# Heavy-chain mutations in an antibody against an Eggerthellaceae response regulator

The target was a response regulator transcription factor from Eggerthellaceae.

Target sequence: MSAWKNLSLRRAEPPTQGGQSLETFIDQNLVAYGAARQLSKREAEVLRLVLLGKDNQNIATAMHLAPSTVKVHMHHILQKAERSNRKELIQDFWEFS

Starting antibody Fv, numbered sequentially along each chain: VH: QVQLVQSGAEVKKPGSSVKVSCKASGGFIKFLIVSWVRQAPGQGLEWMGWIRPLLDSTNYAQKFQGRVIITADESSNTAYMELNSLKSEDTAVYYCAKIKLYFGKRRSKRDIPVMEIWGQGTMVTVSS VL: DIVLTQTPLSLPVSLGDQASISCRSSQSLVDSDGNNFLHWYLQKPGQSPKLLIYKASDRFSGVPDRFSGSGSGTDFTLKISRVEAEDLGVYFCSQSLDWSPFTFGAGTKLELK

Predicted starting complex, target first:
């Protein structure tokens, strides 16, 4: 298979702070946050993709789940974090971190 | 840890504008809540407003409505406070501060906002 | 706006003294769950304010245990059990009940006799 001339398949790097990417900050703090909010392993995986800006359809595709299953996970995450919506959940993670 | 570093001192004439910057490190401005507070020489603290970039939300103290604009720029990781139509009474040190949201003593849904981490301050002098 | 009244405005002390600073609010700062939206700051000369106590009684990270906050609703007290030189400066109470406006007391200057 011939090499493609488009050598850059990478997306633009997310903003960094102190030499760390957004993904690195999320991964460094997600285990502790998940434990503090009593998230299941699947719920923590859903939350990771939420924090990276993925919508429910993209999450469903990435995790090989039905979109309705992702909605159930989101409902449980919101209950466990005691937050009413997605943006408040994102804020809760960053306040914890 | 989040740190906030502000722009340097400025000397301004009455009627002009000033734009003070507040650069975040150790965190991302989009996810911070940034408040602005000023302190006239020898006087107390006066809240000016805040911005919540994640929510596209700002709030200004009534005293500064129409003169203050608070913004955040994700690409530079910087919040800004612009004060227009400057008067000599606007001579003060201007602080930015990161608001931390705390839970209450019980599993309440009500967040308790606290100005936890402060920038070093920016002296703005307004004189003829 | 919620008015915070601090007393005294000036508090001369000797090192090793106990110190007590009062903050009274024009409106209740406690919610139905017992959370108090009252916080204390120290501003040392030439520095920005630093958080000392939040939620009336919780010490911020790194704050020595000689600092204690108490009170609820409208009446709050900051105590320093043994004043040290590093404790000198201006103490402010602050409230955050309704997100807007945040207000501050006028300050209490802790200074040597």

All structures and binding changes were computed predictions, not laboratory measurements.

## Heavy-chain G26P, F31W and R107S

With G26P, F31W and R107S, the binder was predicted to hold the target far less firmly than the starting design did. No reliable pose emerged. In CDR-H1, heavy-chain Gly26 had grazed target Gln17, while Phe31 had packed against target Ile90 and Trp94. In CDR-H3, Arg107 had formed a salt bridge with target Glu82. A stiffer backbone, a larger ring or the lost charge could each have contributed.

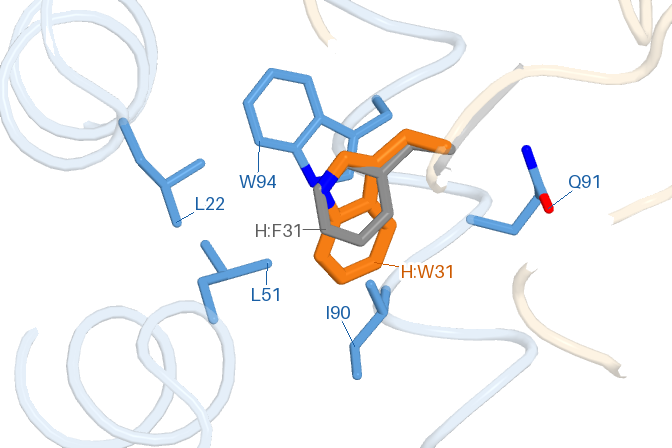
Heavy-chain F31W overlaid on the earlier pose near target Ile90, Gln91 and Trp94, with the old side chain gray, the new one orange and target residues blue. Here and below, any dashes link polar atoms that lie close in one sampled model; the text counts only contacts that most of the models share.

## Heavy-chain G27I and D111G

Pairing G27I with D111G was a large predicted loss for binding. Heavy-chain Gly27 had only brushed target Gln17, whereas Asp111 in CDR-H3 had formed a salt bridge with target Arg83. Glycine left no side chain there to meet the target, but without a dependable pose the cause remained uncertain.

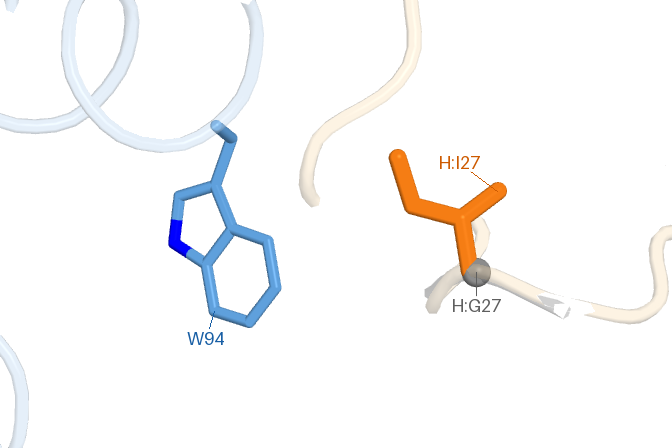
Heavy-chain G27I overlaid on the earlier pose beside target Trp94.

## Heavy-chain G26N

The computed verdict on G26N was neutral for binding, and the mutation was not kept. Heavy-chain residue 26 traded a faint contact with target Gln17 for one with Phe25, and framework Asn77 lost its hydrogen bond to target Gln17. This peripheral position apparently tolerated a small polar side chain.

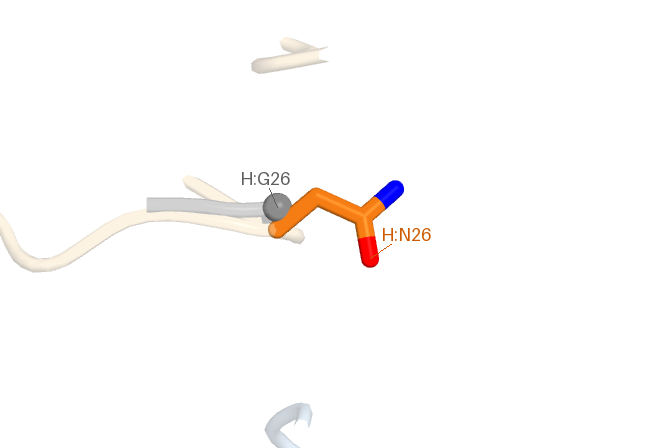
Heavy-chain G26N, with the old binder overlaid on the new pose and no target residue near enough to draw.

## Heavy-chain S108A and D111H

S108A with D111H sharply lowered predicted affinity relative to the running best, still the starting design. Heavy-chain Ser108 had lain at the edge of target Glu82, and histidine removed the charge that paired Asp111 with target Arg83. No credible complex was modelled to show which mattered.

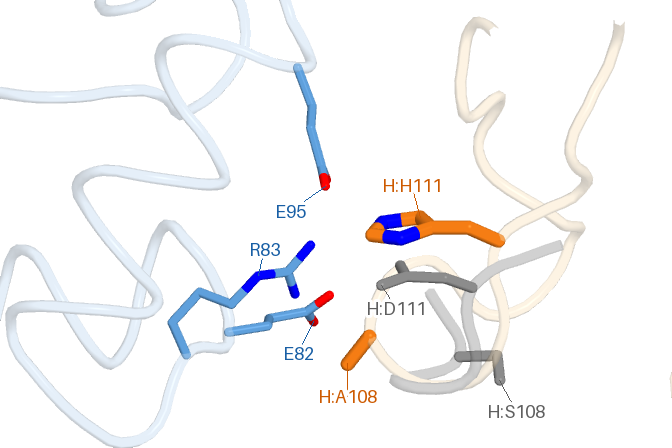
Heavy-chain D111H and S108A with target Glu82, Arg83 and Glu95.

## Heavy-chain F28Y, F31M and R107N

The F28Y, F31M and R107N design likely engaged the target much more weakly, and its predicted pose was unreliable. Heavy-chain Phe28 in CDR-H1 had rested between the target's Pro15–Gln17 loop and its helical residues Leu22, Phe25 and Trp94. Tyrosine may have brought an unsatisfied hydroxyl into this largely nonpolar site, though the heavy chain also lost the Phe31 ring and the Arg107 charge.

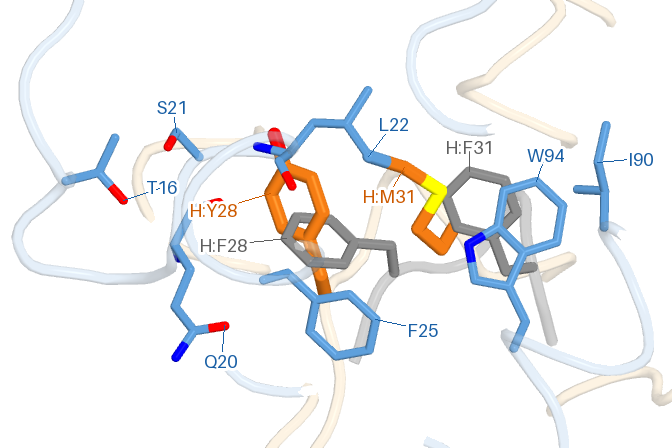
Heavy-chain F28Y and F31M with target residues including Leu22, Phe25, Ile90 and Trp94.

## Heavy-chain F103V and D111E

With F103V and D111E, the modelled binder held the target far less firmly. Both CDR-H3 residues had contacted target Arg83, Phe103 by packing and Asp111 through charge. Valine shortened the reach of one and glutamate lengthened the other, so preserving the negative charge was not enough here. No pose could be trusted.

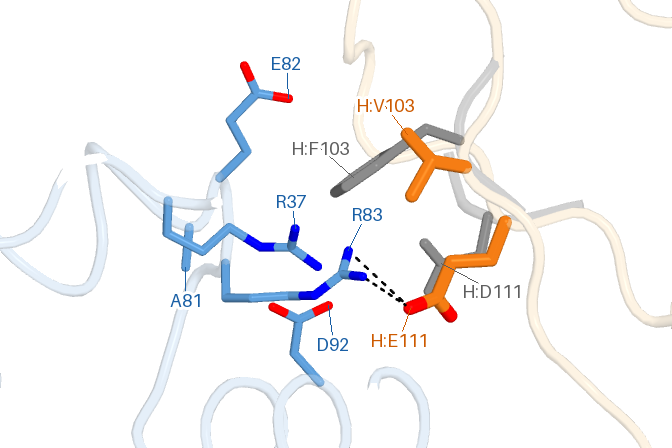
Heavy-chain D111E and F103V with target residues including Arg37, Arg83 and Asp92.

## Heavy-chain L55F

L55F was a predicted gain for binding and became the running best. Heavy-chain Leu55 in CDR-H2 had packed on target Lys87, and phenylalanine reached Glu88 as well. The broader ring probably covered more of the aliphatic stems of these charged helical residues. Target Gln17 also switched its hydrogen bond from heavy-chain Asn77 to the Gly26 backbone.

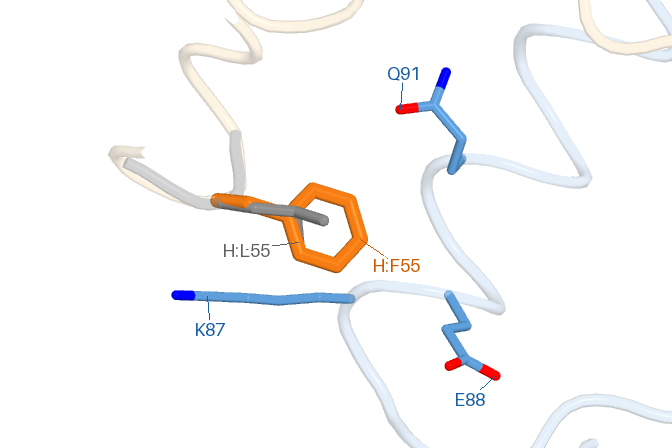
Heavy-chain L55F with target Lys87, Glu88 and Gln91.

## Heavy-chain G26F, K100A and S108E

Together, G26F, K100A and S108E were computed to be strongly destabilizing for binding, leaving no convincing pose. Alanine removed the side chain with which heavy-chain Lys100, in CDR-H3, had bonded to both the carboxylate and backbone of target Glu95. Glu108 risked repulsion from target Glu82, and Phe26 added bulk where the binder's backbone had met target Gln17. These effects could not be separated.

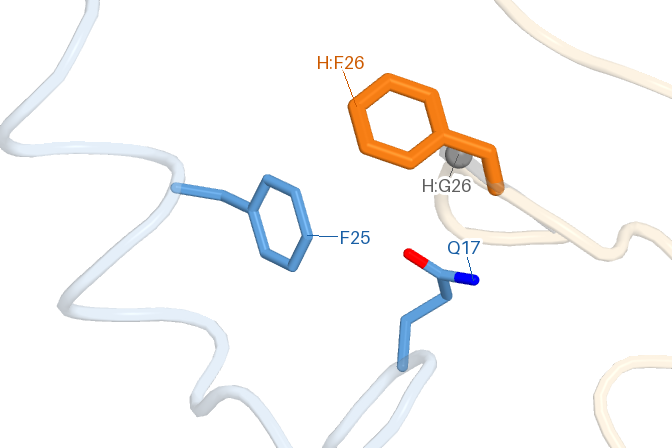
Heavy-chain G26F overlaid on the earlier pose near target Gln17 and Phe25.

## Heavy-chain G27A and F31V

G27A with F31V greatly lowered predicted affinity relative to the running best. Heavy-chain Gly27 had contributed little contact, while valine was plausibly too short to replace Phe31 against target Ile90 and Trp94. The complex was too uncertain to confirm this.

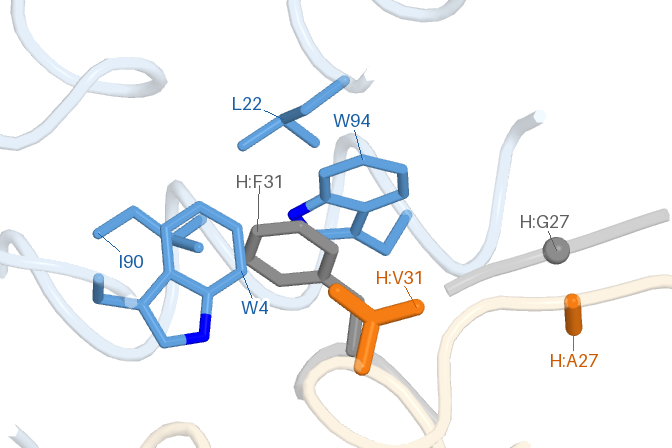
Heavy-chain F31V and G27A with target Trp4, Leu22, Ile90 and Trp94.

## Heavy-chain G27R

The G27R design was predicted to engage the target more strongly and became the running best, retaining L55F. Where glycine had skimmed target Gln17, heavy-chain Arg27 hydrogen-bonded to the backbone of the target's C-terminal Ser97. Its length and polar tip probably allowed a contact unavailable to alanine or isoleucine. Heavy-chain Asn77 also regained its bond to target Gln17.

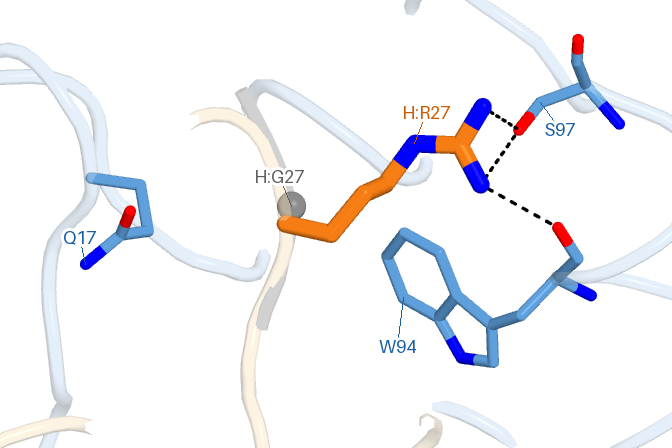
Heavy-chain G27R with target Gln17, Trp94 and Ser97.

## Heavy-chain F28W and D111W

With F28W and D111W, the binder was predicted to hold the target more firmly, and both were carried forward. Heavy-chain Trp28 kept the packing on target Gln17, Leu22 and Phe25, added Ser21 and Trp94, and hydrogen-bonded to the Pro15 backbone. Trp111 exchanged the salt bridge for packing on target Arg83, Asp92 and Glu95 and a hydrogen bond to Glu88. Heavy-chain Arg27 also settled against target Phe25 and Trp94.

Indole's broad face and NH donor may have suited both sites, although neither mutation was tested alone. The salt bridge to target Arg83 was evidently replaceable.

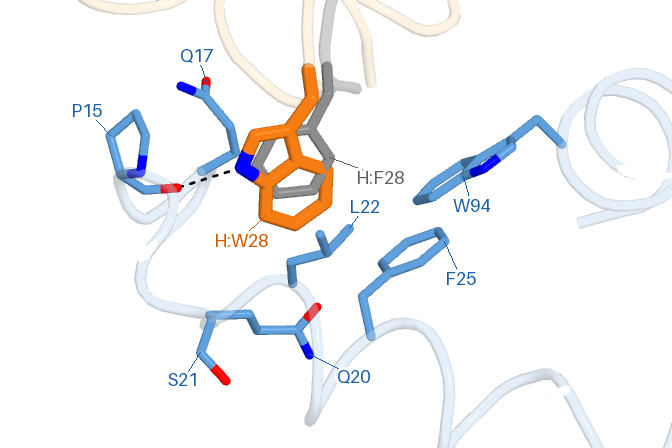
Heavy-chain F28W with target residues including Pro15, Leu22, Phe25 and Trp94.

## Heavy-chain R27G, W28F and F55L

The reversions R27G, W28F and F55L amounted to a large predicted loss. Heavy-chain Gly27 made no lasting contact, Phe28 gave up target Pro15, Ser21 and Phe25, and Leu55 no longer reached target Glu88. A new salt bridge from heavy-chain Arg107 to target Asp92 did not compensate, suggesting that the larger side chains mattered collectively.

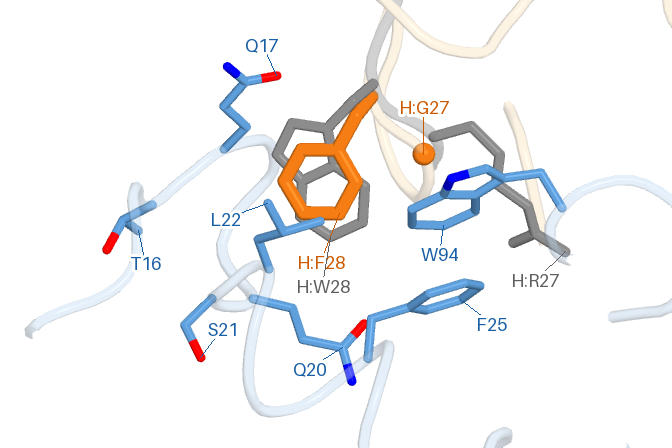
Heavy-chain W28F and R27G with target residues including Gln17, Leu22, Phe25 and Trp94.

## Heavy-chain L54I

The computed verdict on L54I was strongly destabilizing for binding. Heavy-chain Leu54 in CDR-H2 had packed on target Lys87, Ile90 and Gln91, with a backbone hydrogen bond to Lys87. Isoleucine kept only the Ile90 contact, and heavy-chain Phe31 lost its backbone bond to target Gln91. Because the two residues are isomers, branching nearer the backbone probably spoiled the fit against this helix.

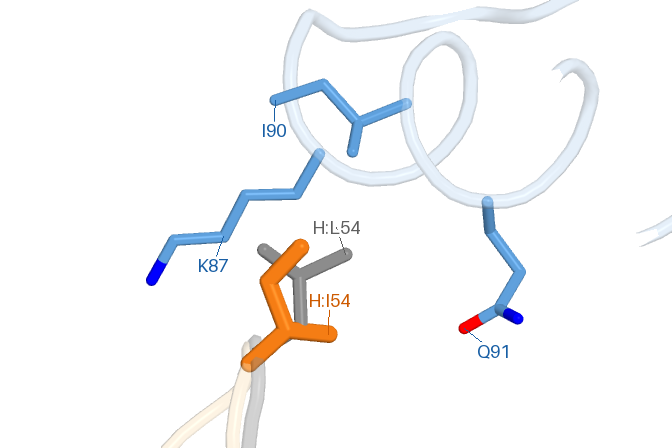
Heavy-chain L54I with target Lys87, Ile90 and Gln91.

## Heavy-chain S108N

S108N neither raised nor lowered predicted affinity appreciably, and the running best was unchanged. Heavy-chain Asn108 packed on target Glu82, where serine had made no stable contact in the running best. However, heavy-chain Trp111 shifted and lost its hydrogen bond to target Glu88, and Arg52 lost its bond to target Gln91. Gains and losses may have cancelled.

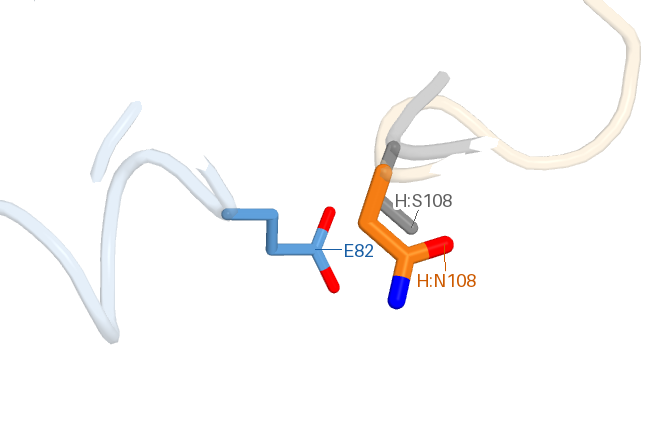
Heavy-chain S108N beside target Glu82.

## Heavy-chain F55N, I99R and K100Y

The F55N, I99R and K100Y design was expected to engage the target far more weakly and yielded no trustworthy pose. It removed the heavy-chain ring covering target Lys87 and Glu88, along with the lysine paired with target Glu95. Arginine at heavy-chain position 99, where isoleucine had just grazed that glutamate, did not rescue the combination.

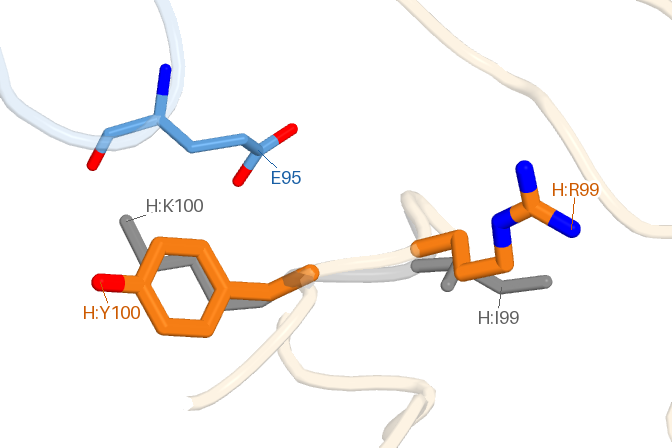
Heavy-chain K100Y and I99R overlaid on the earlier pose near target Glu95.

## Heavy-chain I33T, F103Y and K109R

With I33T, F103Y and K109R, the modelled binder held the target more firmly and became the running best. Heavy-chain Phe103 had only skirted target Arg37 and Asp92, whereas Tyr103 hydrogen-bonded to both. Heavy-chain residue 33 remained marginal at target Gln91, and residue 109 still made no consistent contact. Heavy-chain Asp56 gained a salt bridge with target Lys87, and Phe55 reached target Gln91. The new tyrosine hydroxyl was a plausible contributor, but its effect was not isolated.

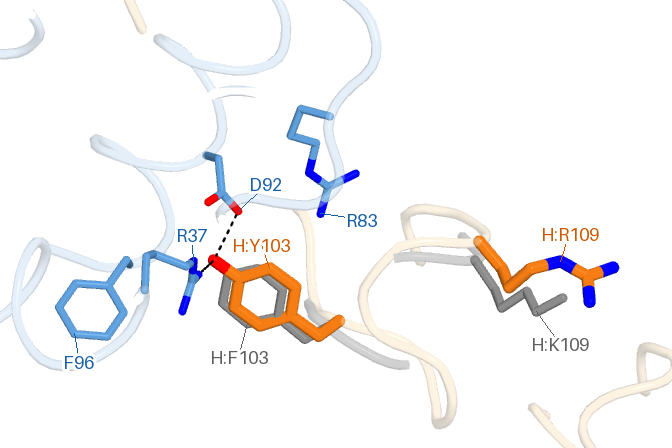
Heavy-chain F103Y and K109R with target Arg37, Arg83, Asp92 and Phe96.

## Heavy-chain F31L and F55Y

F31L with F55Y was a large predicted loss for binding. Heavy-chain Leu31 retained target Trp94 but lost the Ile90 packing and the backbone bond to Gln91. Tyr55 kept only target Lys87, and Trp28 lost its bond to target Pro15. A smaller residue at 31 or an added hydroxyl at 55 may have disturbed how both loops sat.

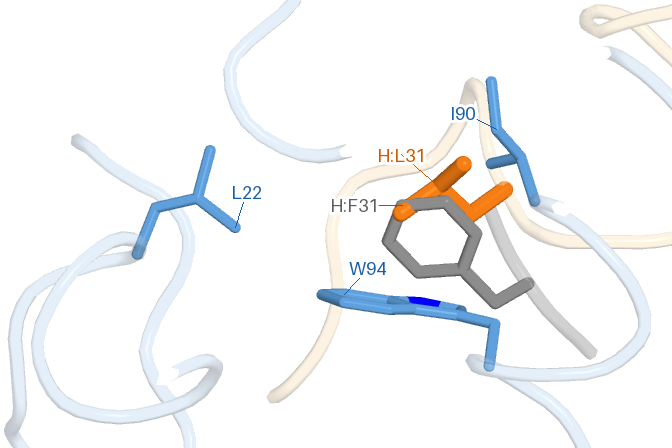
Heavy-chain F31L with target Leu22, Ile90 and Trp94.

## The resulting design and the target's preferences

The best design carried heavy-chain G27R, F28W, I33T, L55F, F103Y, K109R and D111W, with an unchanged light chain. It had a confidently modelled interface and was predicted to bind far better than the starting design.

Final sequence: VH: QVQLVQSGAEVKKPGSSVKVSCKASGRWIKFLTVSWVRQAPGQGLEWMGWIRPLFDSTNYAQKFQGRVIITADESSNTAYMELNSLKSEDTAVYYCAKIKLYYGKRRSRRWIPVMEIWGQGTMVTVSS VL: DIVLTQTPLSLPVSLGDQASISCRSSQSLVDSDGNNFLHWYLQKPGQSPKLLIYKASDRFSGVPDRFSGSGSGTDFTLKISRVEAEDLGVYFCSQSLDWSPFTFGAGTKLELK

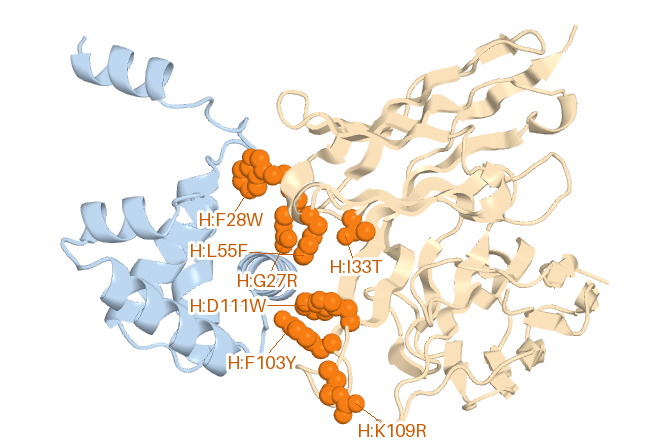
The whole final complex, with the target pale blue, the binder pale orange and side chains that differ from the start as orange spheres.

The predictions favored large side chains that combined packing with hydrogen bonding. In CDR-H1, these were Arg27 reaching the target's C-terminus and Trp28 against target Leu22, Phe25 and Trp94, supported by Phe31 on target Ile90 and Trp94. In CDR-H2, they favored Leu54 and Phe55 along the target's Lys87–Gln91 stretch, with Asp56 paired to Lys87. In CDR-H3, the preferred design matched Lys100 and Leu101 to target Glu95, Tyr103 to target Arg37 and Asp92, Arg107 to target Glu82, and Trp111 to the surface around target Arg83 and Glu88.

The clearest change to avoid was isoleucine at heavy-chain position 54. Every design replacing heavy-chain Phe31, Lys100 or Arg107 also fared much worse, though always alongside other mutations. Asparagine at heavy-chain position 26 or 108 was tolerated but offered no predicted benefit.